Engineer: The target is an ATP-dependent endonuclease from Pseudomonadota, possibly just one domain of it, and the binder is a 64-residue minibinder.

Target sequence: MPADFKCGSGVIAIKEDGVHIIAIGGTSFRRYLELARLLENRVAALRDNDGNYQQNCDERYADVICSRSRVFADRDNTRSTFEISLYQDNADLCDTLFRGPRRTLTVQEYMLANKAEAAFRLLQLHAGELTVPDYIQEALAWIRE

Starting binder: MLVIFFDPSGGREITPEEILYKYFLLLALVAKSPPPEIRRAARKALRWSRRAMREIRREAARRR

Backbone model:
């Protein structure tokens, strides 16, 4: 069994070789940034911009950010969620995978309405072919600095 | 110690299944990462996520 993999508590985490990759929600997000100020951890926090990068990503956490922590999100406010950024950076692949002759929704709309199924299909068929959105690449580059 | 936080909810209603699938999708993206220790952690997590995904789908398939 993998050591630190957990599911079913609203927090999903993996810990391996000094690397933690954690899925957490809202209020816990701020708490983890607060803890980074107290610990020697280097923290890259990824979130949606929700249509307002400056307010939601720059300003919201300014009082808890330190030199070892940074929030990363797509700077284009029209790309308000992870799914939108992922679709736009992988549009040809997603169009091929999800377009259908009787579809009433656009492919982007379908993916937003069917997040679990869309994610499953992408993981199953195309994980290695996905273009990584810039803000995620930025986080990965920064965390190693 | 290196930590990556990801907020899968985006401030919206989201089911535990959607959280799990979004997390696995994030791991697949991170597994393409140049930093080797992050890549190894993500790849290892993806192997375990496949087992978790099978269990979730198996439970869903048992509906009456």
């Amino acid at each position: 069994m993998p050591a630190d993999f957990k599911c079913g508590s609203g927090v999903i985490a993996i810990k391996e070789d000094g690397v933690h990759i954690i899925a957490i929600g809202g209020t816990s997000f701020r708490r983890y940034l607060e803890l980074a100020r107290l610990l020697e951890n280097r923290v890259a926090a990824l979130r949606d911009n929700d249509g307002n990068y400056q307010q939601n990503c720059d300003e919201r956490y300014a009082d808890v950010i330190c030199s070892r922590s940074r929030v990363f999100a797509d700077r284009d406010n029209t790309r308000s969620t992870f799914e939108i950024s992922l679709y736009q950076d992988n549009a040809d692949l997603c169009d091929t995978l999800f377009r259908g002759p009787r579809r009433t929704l656009t492919v982007q709309e379908y993916m937003l309405a069917n997040k679990a199924e869309a994610a499953f299909r992408l993981l199953q068929l195309h994980a290695g072919e996905l273009t990584v959105p810039d803000y995620i690449q930025e986080a990965l580059a920064w965390i190693r600095e | 110690m290196l930590v990556i936080f990801f907020d899968p909810s985006g401030g919206r209603e989201i089911t535990p299944e959607e959280i799990l699938y979004k997390y696995f999708l994030l791991l697949a993206l991170v597994a393409k990462s140049p930093p080797p220790e992050i890549r190894r952690a993500a790849r290892k997590a993806l192997r375990w996520s496949r087992r978790a995904m099978r269990e979730i789908r198996r439970e869903a398939a048992r509906r009456r």

Where does the binder sit?

Analyst: Its N-terminal strand pairs with two target strands, around H20 to I24 and R42 to L46, while its two helices cover neighboring, largely hydrophobic surfaces. Every structure and outcome here is computed, with no experiment to confirm it.

Engineer: We compare each design with the best so far, the working design. Does W to L at position 48, with R to M at position 51, bring stronger binding than the start?

Analyst: No, predicted binding weakens. In the second helix, binder W48 rests against target M1 and P2, whereas the smaller leucine only grazes target P2 and I14. Position 51 loses its faint contacts. The missing aromatic surface is the likelier cause, though the mutations are not separated. Neither is kept.

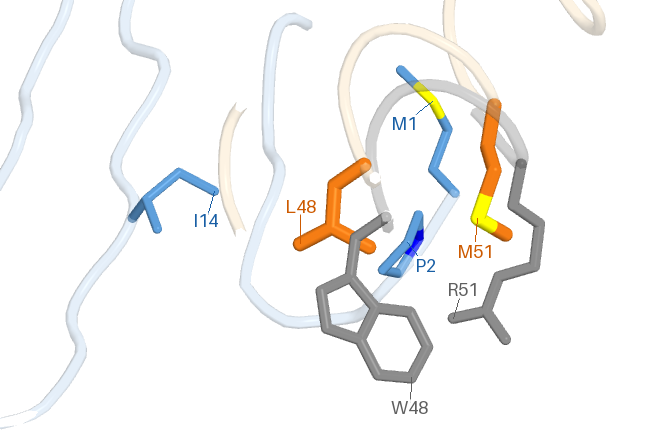
W to L at position 48 and R to M at position 51, with old side chains gray, new ones orange, and target M1, P2 and I14 blue. These views use one predicted model apiece and draw its polar contacts as dashes; the discussion ignores those that don't recur across predictions.

Engineer: Classify F to W at position 6, with F to V at position 24: affinity-enhancing, affinity-reducing or neutral?

Analyst: Neutral, as modelled, so the start stays. Binder F6 makes backbone hydrogen bonds with target I22 and I24 and touches F82. Tryptophan instead bonds to the backbone of target L46 and lies against I24, F29 and R47, perhaps an even trade. In the first helix, valine still reaches target L123.

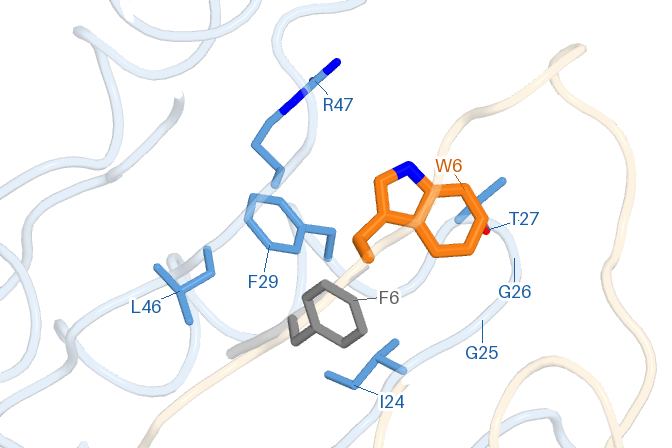
F to W at position 6 near target I24, F29, L46 and R47, with the old binder laid onto the new pose.

Engineer: True or false: with A to K at position 45, the binder no longer binds as well.

Analyst: True, it is predicted to bind far less well, and the mutation is dropped. Binder A45, in the second helix, sits against target I14. The variant cannot be placed reliably, but a long, charged side chain probably fits poorly in that hydrophobic space.

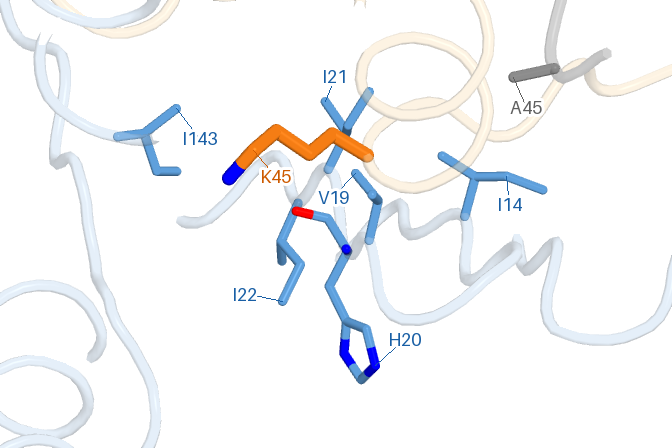
A to K at position 45, laid onto the earlier pose near target I14, V19 and I21.

Engineer: Give a verdict on L to Y at position 25 plus V to M at position 30: tighter, looser or the same?

Analyst: Looser in the prediction, so both are discarded. In the first helix, binder L25 nestles among target F82, L86, A119, L122 and L123, and binder V30 meets target L140. Larger side chains may crowd these spots, but there is no trustworthy pose to check.

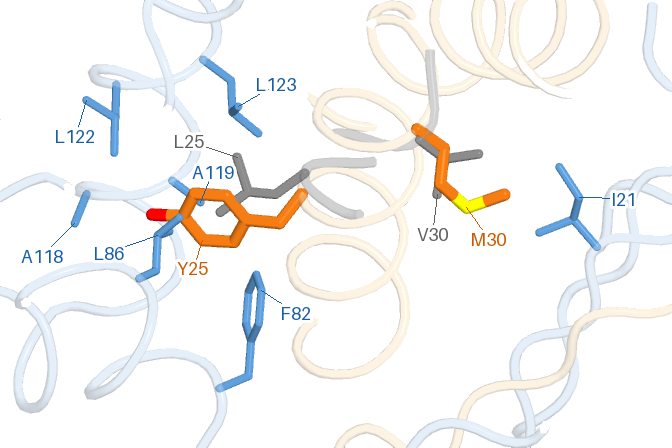
L to Y at position 25 and V to M at position 30, with target I21, F82, L86 and L123.

Engineer: What is your best estimate for P to D at position 35 with K to R at position 44: does it strengthen, weaken or preserve binding?

Analyst: Strengthens, by this estimate. Binder P35, in the loop between the helices, leans on target R144. Aspartate keeps that contact and adds a salt bridge. Binder K44 pairs with target E16, while arginine finds no steady partner in this model. The new charge pair plausibly explains the gain, but both mutations enter the working design together.

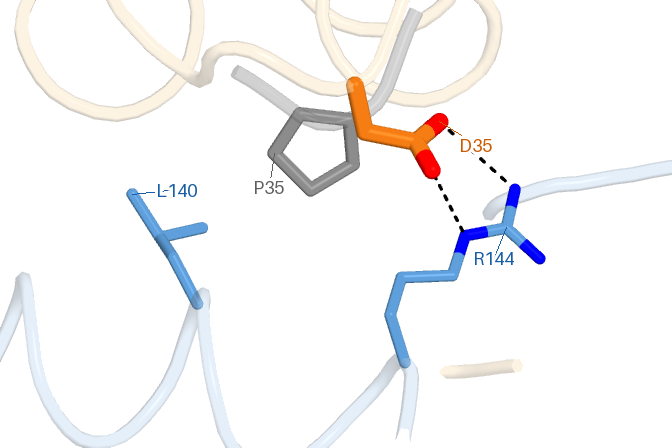
P to D at position 35, beside target L140 and R144.

Engineer: Does M to D at position 1, with L to Y at position 29, give stronger binding than that design?

Analyst: Yes, stronger binding is predicted, and both carry forward. Binder M1 only brushes the target in the working design. Aspartate hydrogen-bonds to target H20 and makes backbone-mediated bonds with N41 and R42, which may secure the strand's end. In the first helix, tyrosine keeps target F82, L130 and V132, loses L86, and reaches P133 and I136. Either mutation could be responsible.

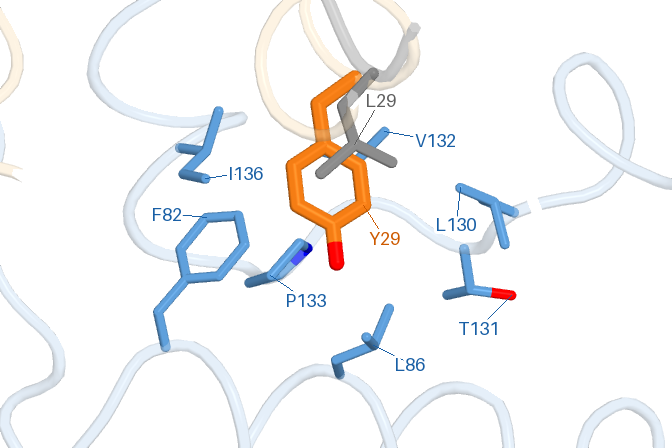
L to Y at position 29, among target F82, L130, V132, P133 and I136.

Engineer: How would you classify the effect on affinity of F to W at position 5 with S to Q at position 9?

Analyst: Strongly affinity-reducing, by prediction, so neither stays. Binder F5 points from the strand into a pocket of target I22, I24, F29, Y32 and A45, while binder S9 skims target G25 and G26. No dependable pose emerges. Tryptophan may overfill the pocket, though the glutamine could also matter.

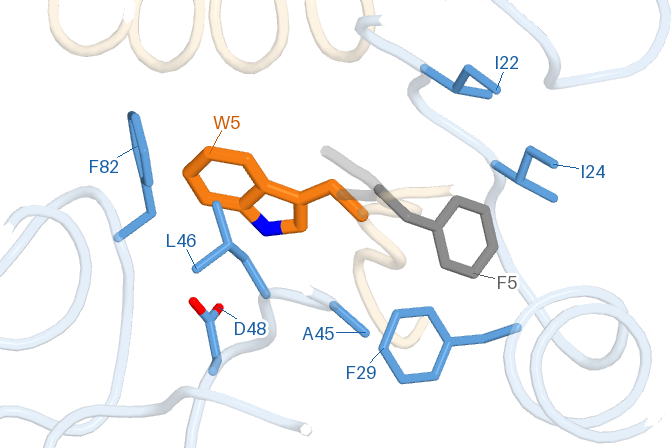
F to W at position 5, laid onto the earlier pose among target I22, I24, F29 and A45.

Engineer: True or false: G to N at position 10 leaves the binder binding less well.

Analyst: True, and by a wide predicted margin, so glycine stays. Binder G10, in the loop after the strand, hardly meets target D50, and the variant's placement is uncertain, so contacts don't explain this. The loop may need a backbone shape that glycine adopts most easily.

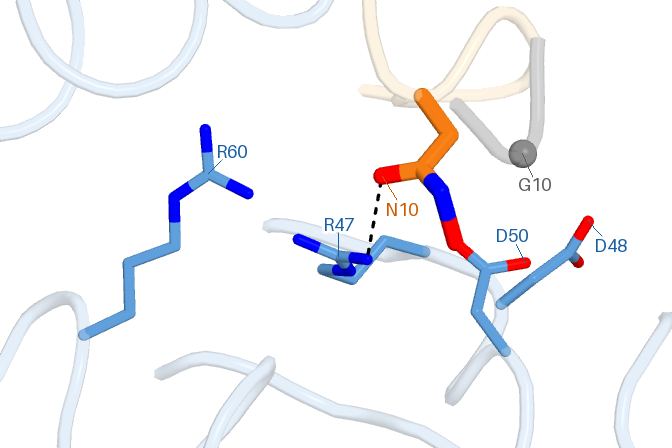
G to N at position 10, near target R47, D48 and D50.

Engineer: And your verdict on G to Y at position 10?

Analyst: Much looser, as computed, with no settled pose, and it is rejected. A small polar residue and a large aromatic one fare alike, which suggests that losing glycine is itself the problem.

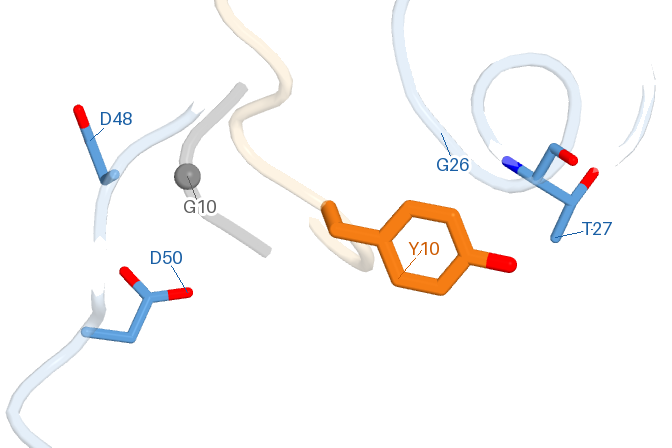
G to Y at position 10, laid onto the earlier pose near target G26, D48 and D50.

Engineer: Could you estimate what D to T at position 1, with A to Q at position 41, does to binding?

Analyst: It weakens it greatly, by this estimate, and neither is kept. Binder D1 hydrogen-bonds to target H20, and binder A41, in the second helix, lies against target E16 and V19. Threonine might disturb the former, or glutamine crowd the latter. Without a reliable pose, the cause stays open.

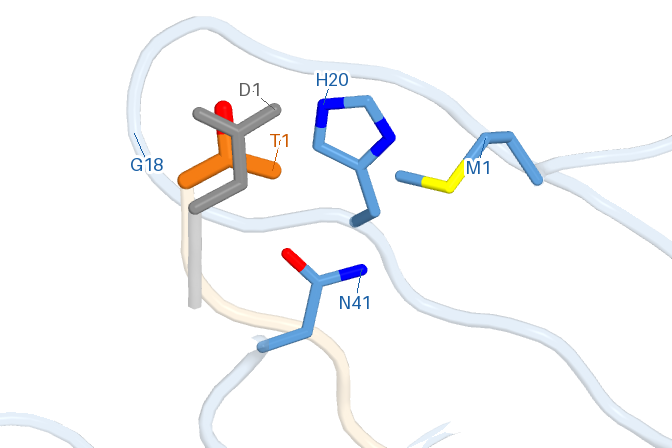
D to T at position 1, near target G18, H20 and N41.

Engineer: Does F to L at position 5 make binding stronger?

Analyst: Yes, modelled binding is stronger, and leucine joins the working design. It keeps the backbone bonds to target A44 and L46 and all of phenylalanine's pocket contacts, adding target L33 and V43. Elsewhere, binder R40 gains a salt bridge with target E16. A compact, branched side chain seems to suit this pocket better than a ring, consistent with the tryptophan design.

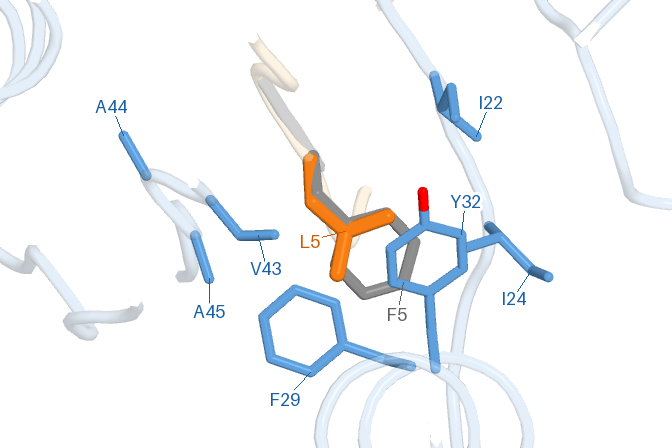
F to L at position 5, among target I22, F29, Y32 and V43.

Engineer: Classify L to N at position 2 with I to T at position 38: enhancing, reducing or neutral?

Analyst: Sharply reducing for predicted affinity, so both are dropped. Binder L2, on the strand, touches target R42, I143 and R144, and binder I38, in the second helix, covers target V19. Smaller polar residues presumably sacrifice hydrophobic packing, although the variant has no credible pose to show it.

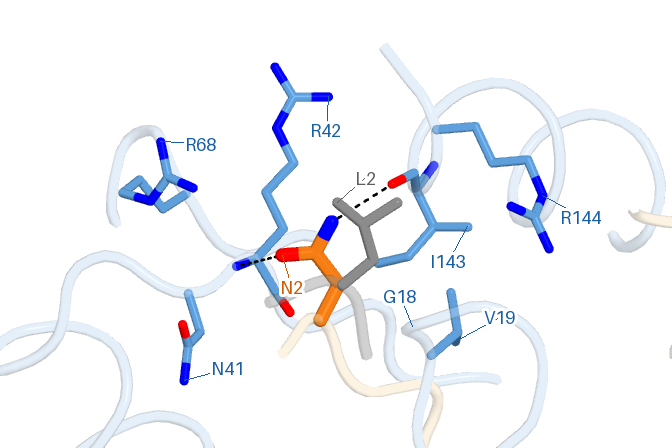
L to N at position 2, near target R42, I143 and R144.

Engineer: True or false: with L to Q at position 2 and Y to V at position 21, binding falls below the working design's.

Analyst: False, it is expected to bind about as well, and the working design stands. Glutamine retains the backbone bonds to target G18 and H20 and hydrogen-bonds to the backbone of I143. In the first helix, valine loses tyrosine's hydrogen bond to target E83 but keeps A116 and A119. Position 2 can therefore be polar, which casts some suspicion on the previous design's threonine.

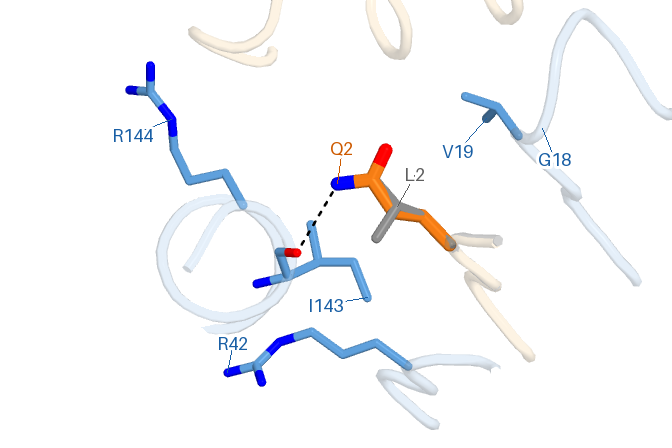
L to Q at position 2, near target G18, R42 and I143.

Engineer: Tighter, looser or the same for D to N at position 1 with S to R at position 33?

Analyst: Far looser, in the model, so neither is adopted. Asparagine keeps the bonds to target H20 and R42 but loses G18 and N41. Arginine, in the loop, still touches target L140 and adds a bond to its backbone. Binder R40 loses its salt bridge with target E16. These modest shifts don't fully explain so large a drop.

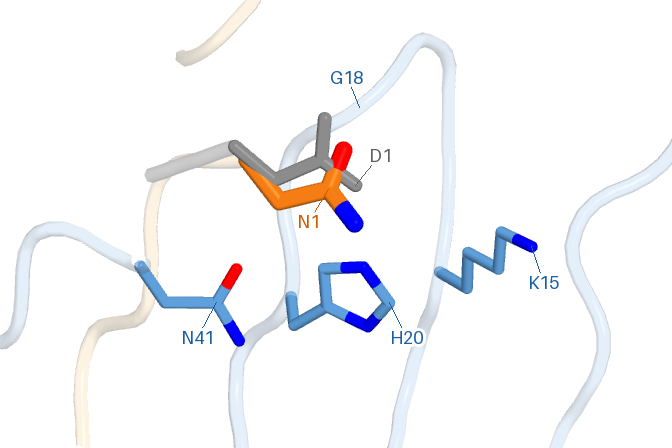
D to N at position 1, near target K15, G18, H20 and N41.

Engineer: Would you estimate that L to R at position 20 strengthens, weakens or preserves binding?

Analyst: Preserves it, by this estimate, so leucine stays. Both side chains reach from the first helix to target I12. Arginine's hydrocarbon stem can probably stand in for leucine.

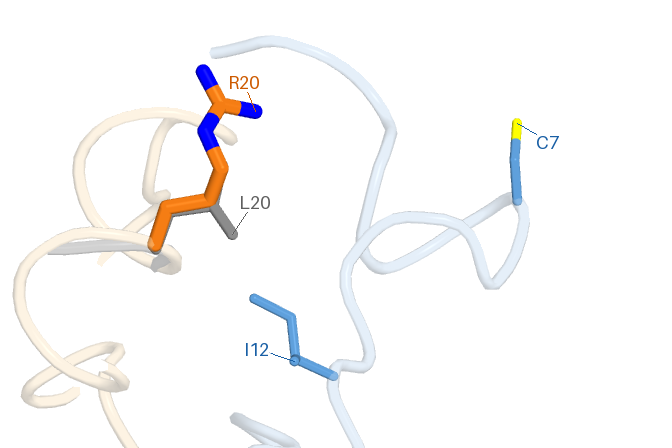
L to R at position 20, beside target C7 and I12.

Engineer: Does K to N at position 22, with M to F at position 53, produce stronger binding?

Analyst: No, predicted binding roughly matches the working design, which is unchanged. Asparagine replaces lysine's salt bridge to target E83 with a hydrogen bond, while binder R12 gains salt bridges with target D48 and E83, possibly compensating. In the second helix, phenylalanine covers target F120 and L123 as methionine does.

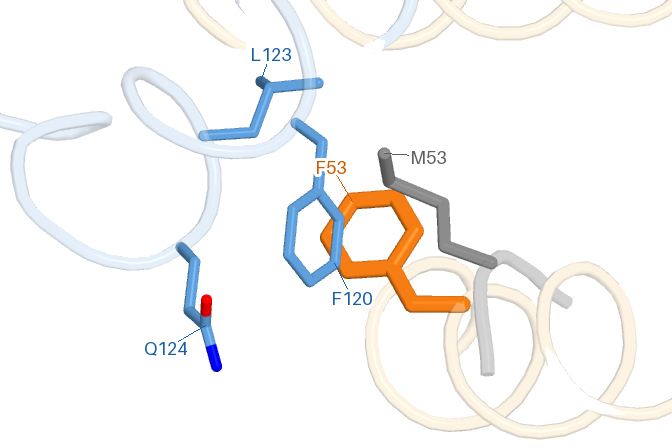
M to F at position 53, beside target F120, L123 and Q124.

Engineer: Which affinity class fits P to Y at position 8?

Analyst: Neutral, as computed, so proline remains. Binder P8, just past the strand, touches target A23 and I24. Tyrosine adds hydrogen bonds to the backbone of target G10 and I24, but binder L5, D7 and I19 lose contacts, which may cancel the benefit.

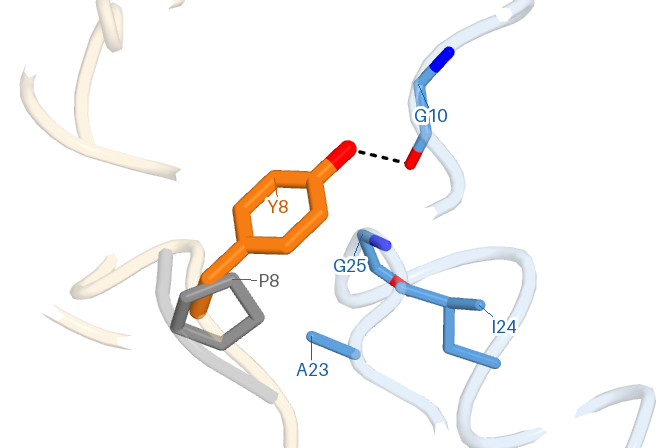
P to Y at position 8, near target G10, A23, I24 and G25.

Engineer: True or false: I to F at position 38 makes the binder bind less well.

Analyst: False, it is predicted to bind about as well, and isoleucine stays. The ring extends beyond target V19 to I21 and I143, but binder A41 loses its contact with target V19. Packing seems merely redistributed.

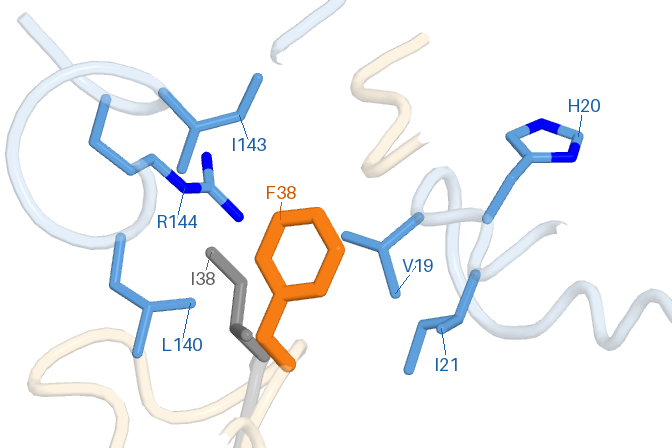
I to F at position 38, among target V19, I21 and I143.

Engineer: Which design is best overall?

Analyst: The one combining M to D at position 1, F to L at position 5, L to Y at position 29, P to D at position 35 and K to R at position 44. Its predicted binding is far better than the start's, and its interface is confidently modelled.

Final binder: DLVILFDPSGGREITPEEILYKYFLLLAYVAKSPDPEIRRAARRALRWSRRAMREIRREAARRR

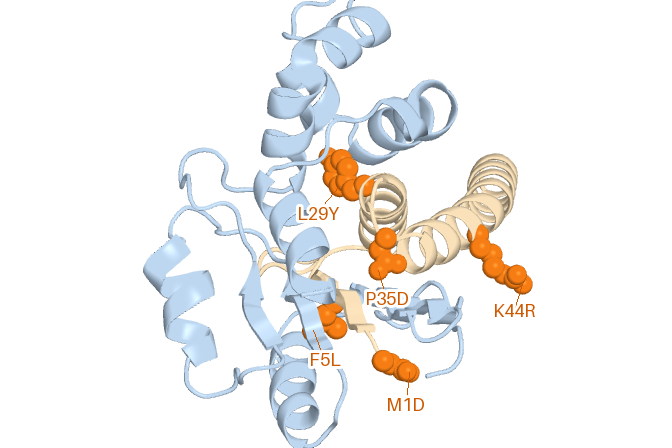
The whole final complex, with the target pale blue, the binder pale orange, and side chains that differ from the start as orange spheres.

Engineer: So what does this target want from a binder?

Analyst: The predictions favor backbone pairing along binder positions 1 to 7, with a compact hydrophobic residue at position 5, where leucine is the only isolated gain. They favor aspartate at 1 together with tyrosine at 29, and aspartate at 35, facing target R144, together with arginine at 44, which does pair with target E16 in the final model. Hydrophobic binder L25 and aromatic Y29 cover the patch around target F82, while positions 2, 6, 8, 20, 21, 22, 24, 38 and 53 each accept some change.

They argue against replacing glycine at 10 or putting lysine at 45. Less certainly, because these mutations come in pairs, they also discourage extra bulk at 5, 25, 30 and 41, a small polar residue at 38, threonine or asparagine at 1, arginine at 33, and losing the tryptophan at 48.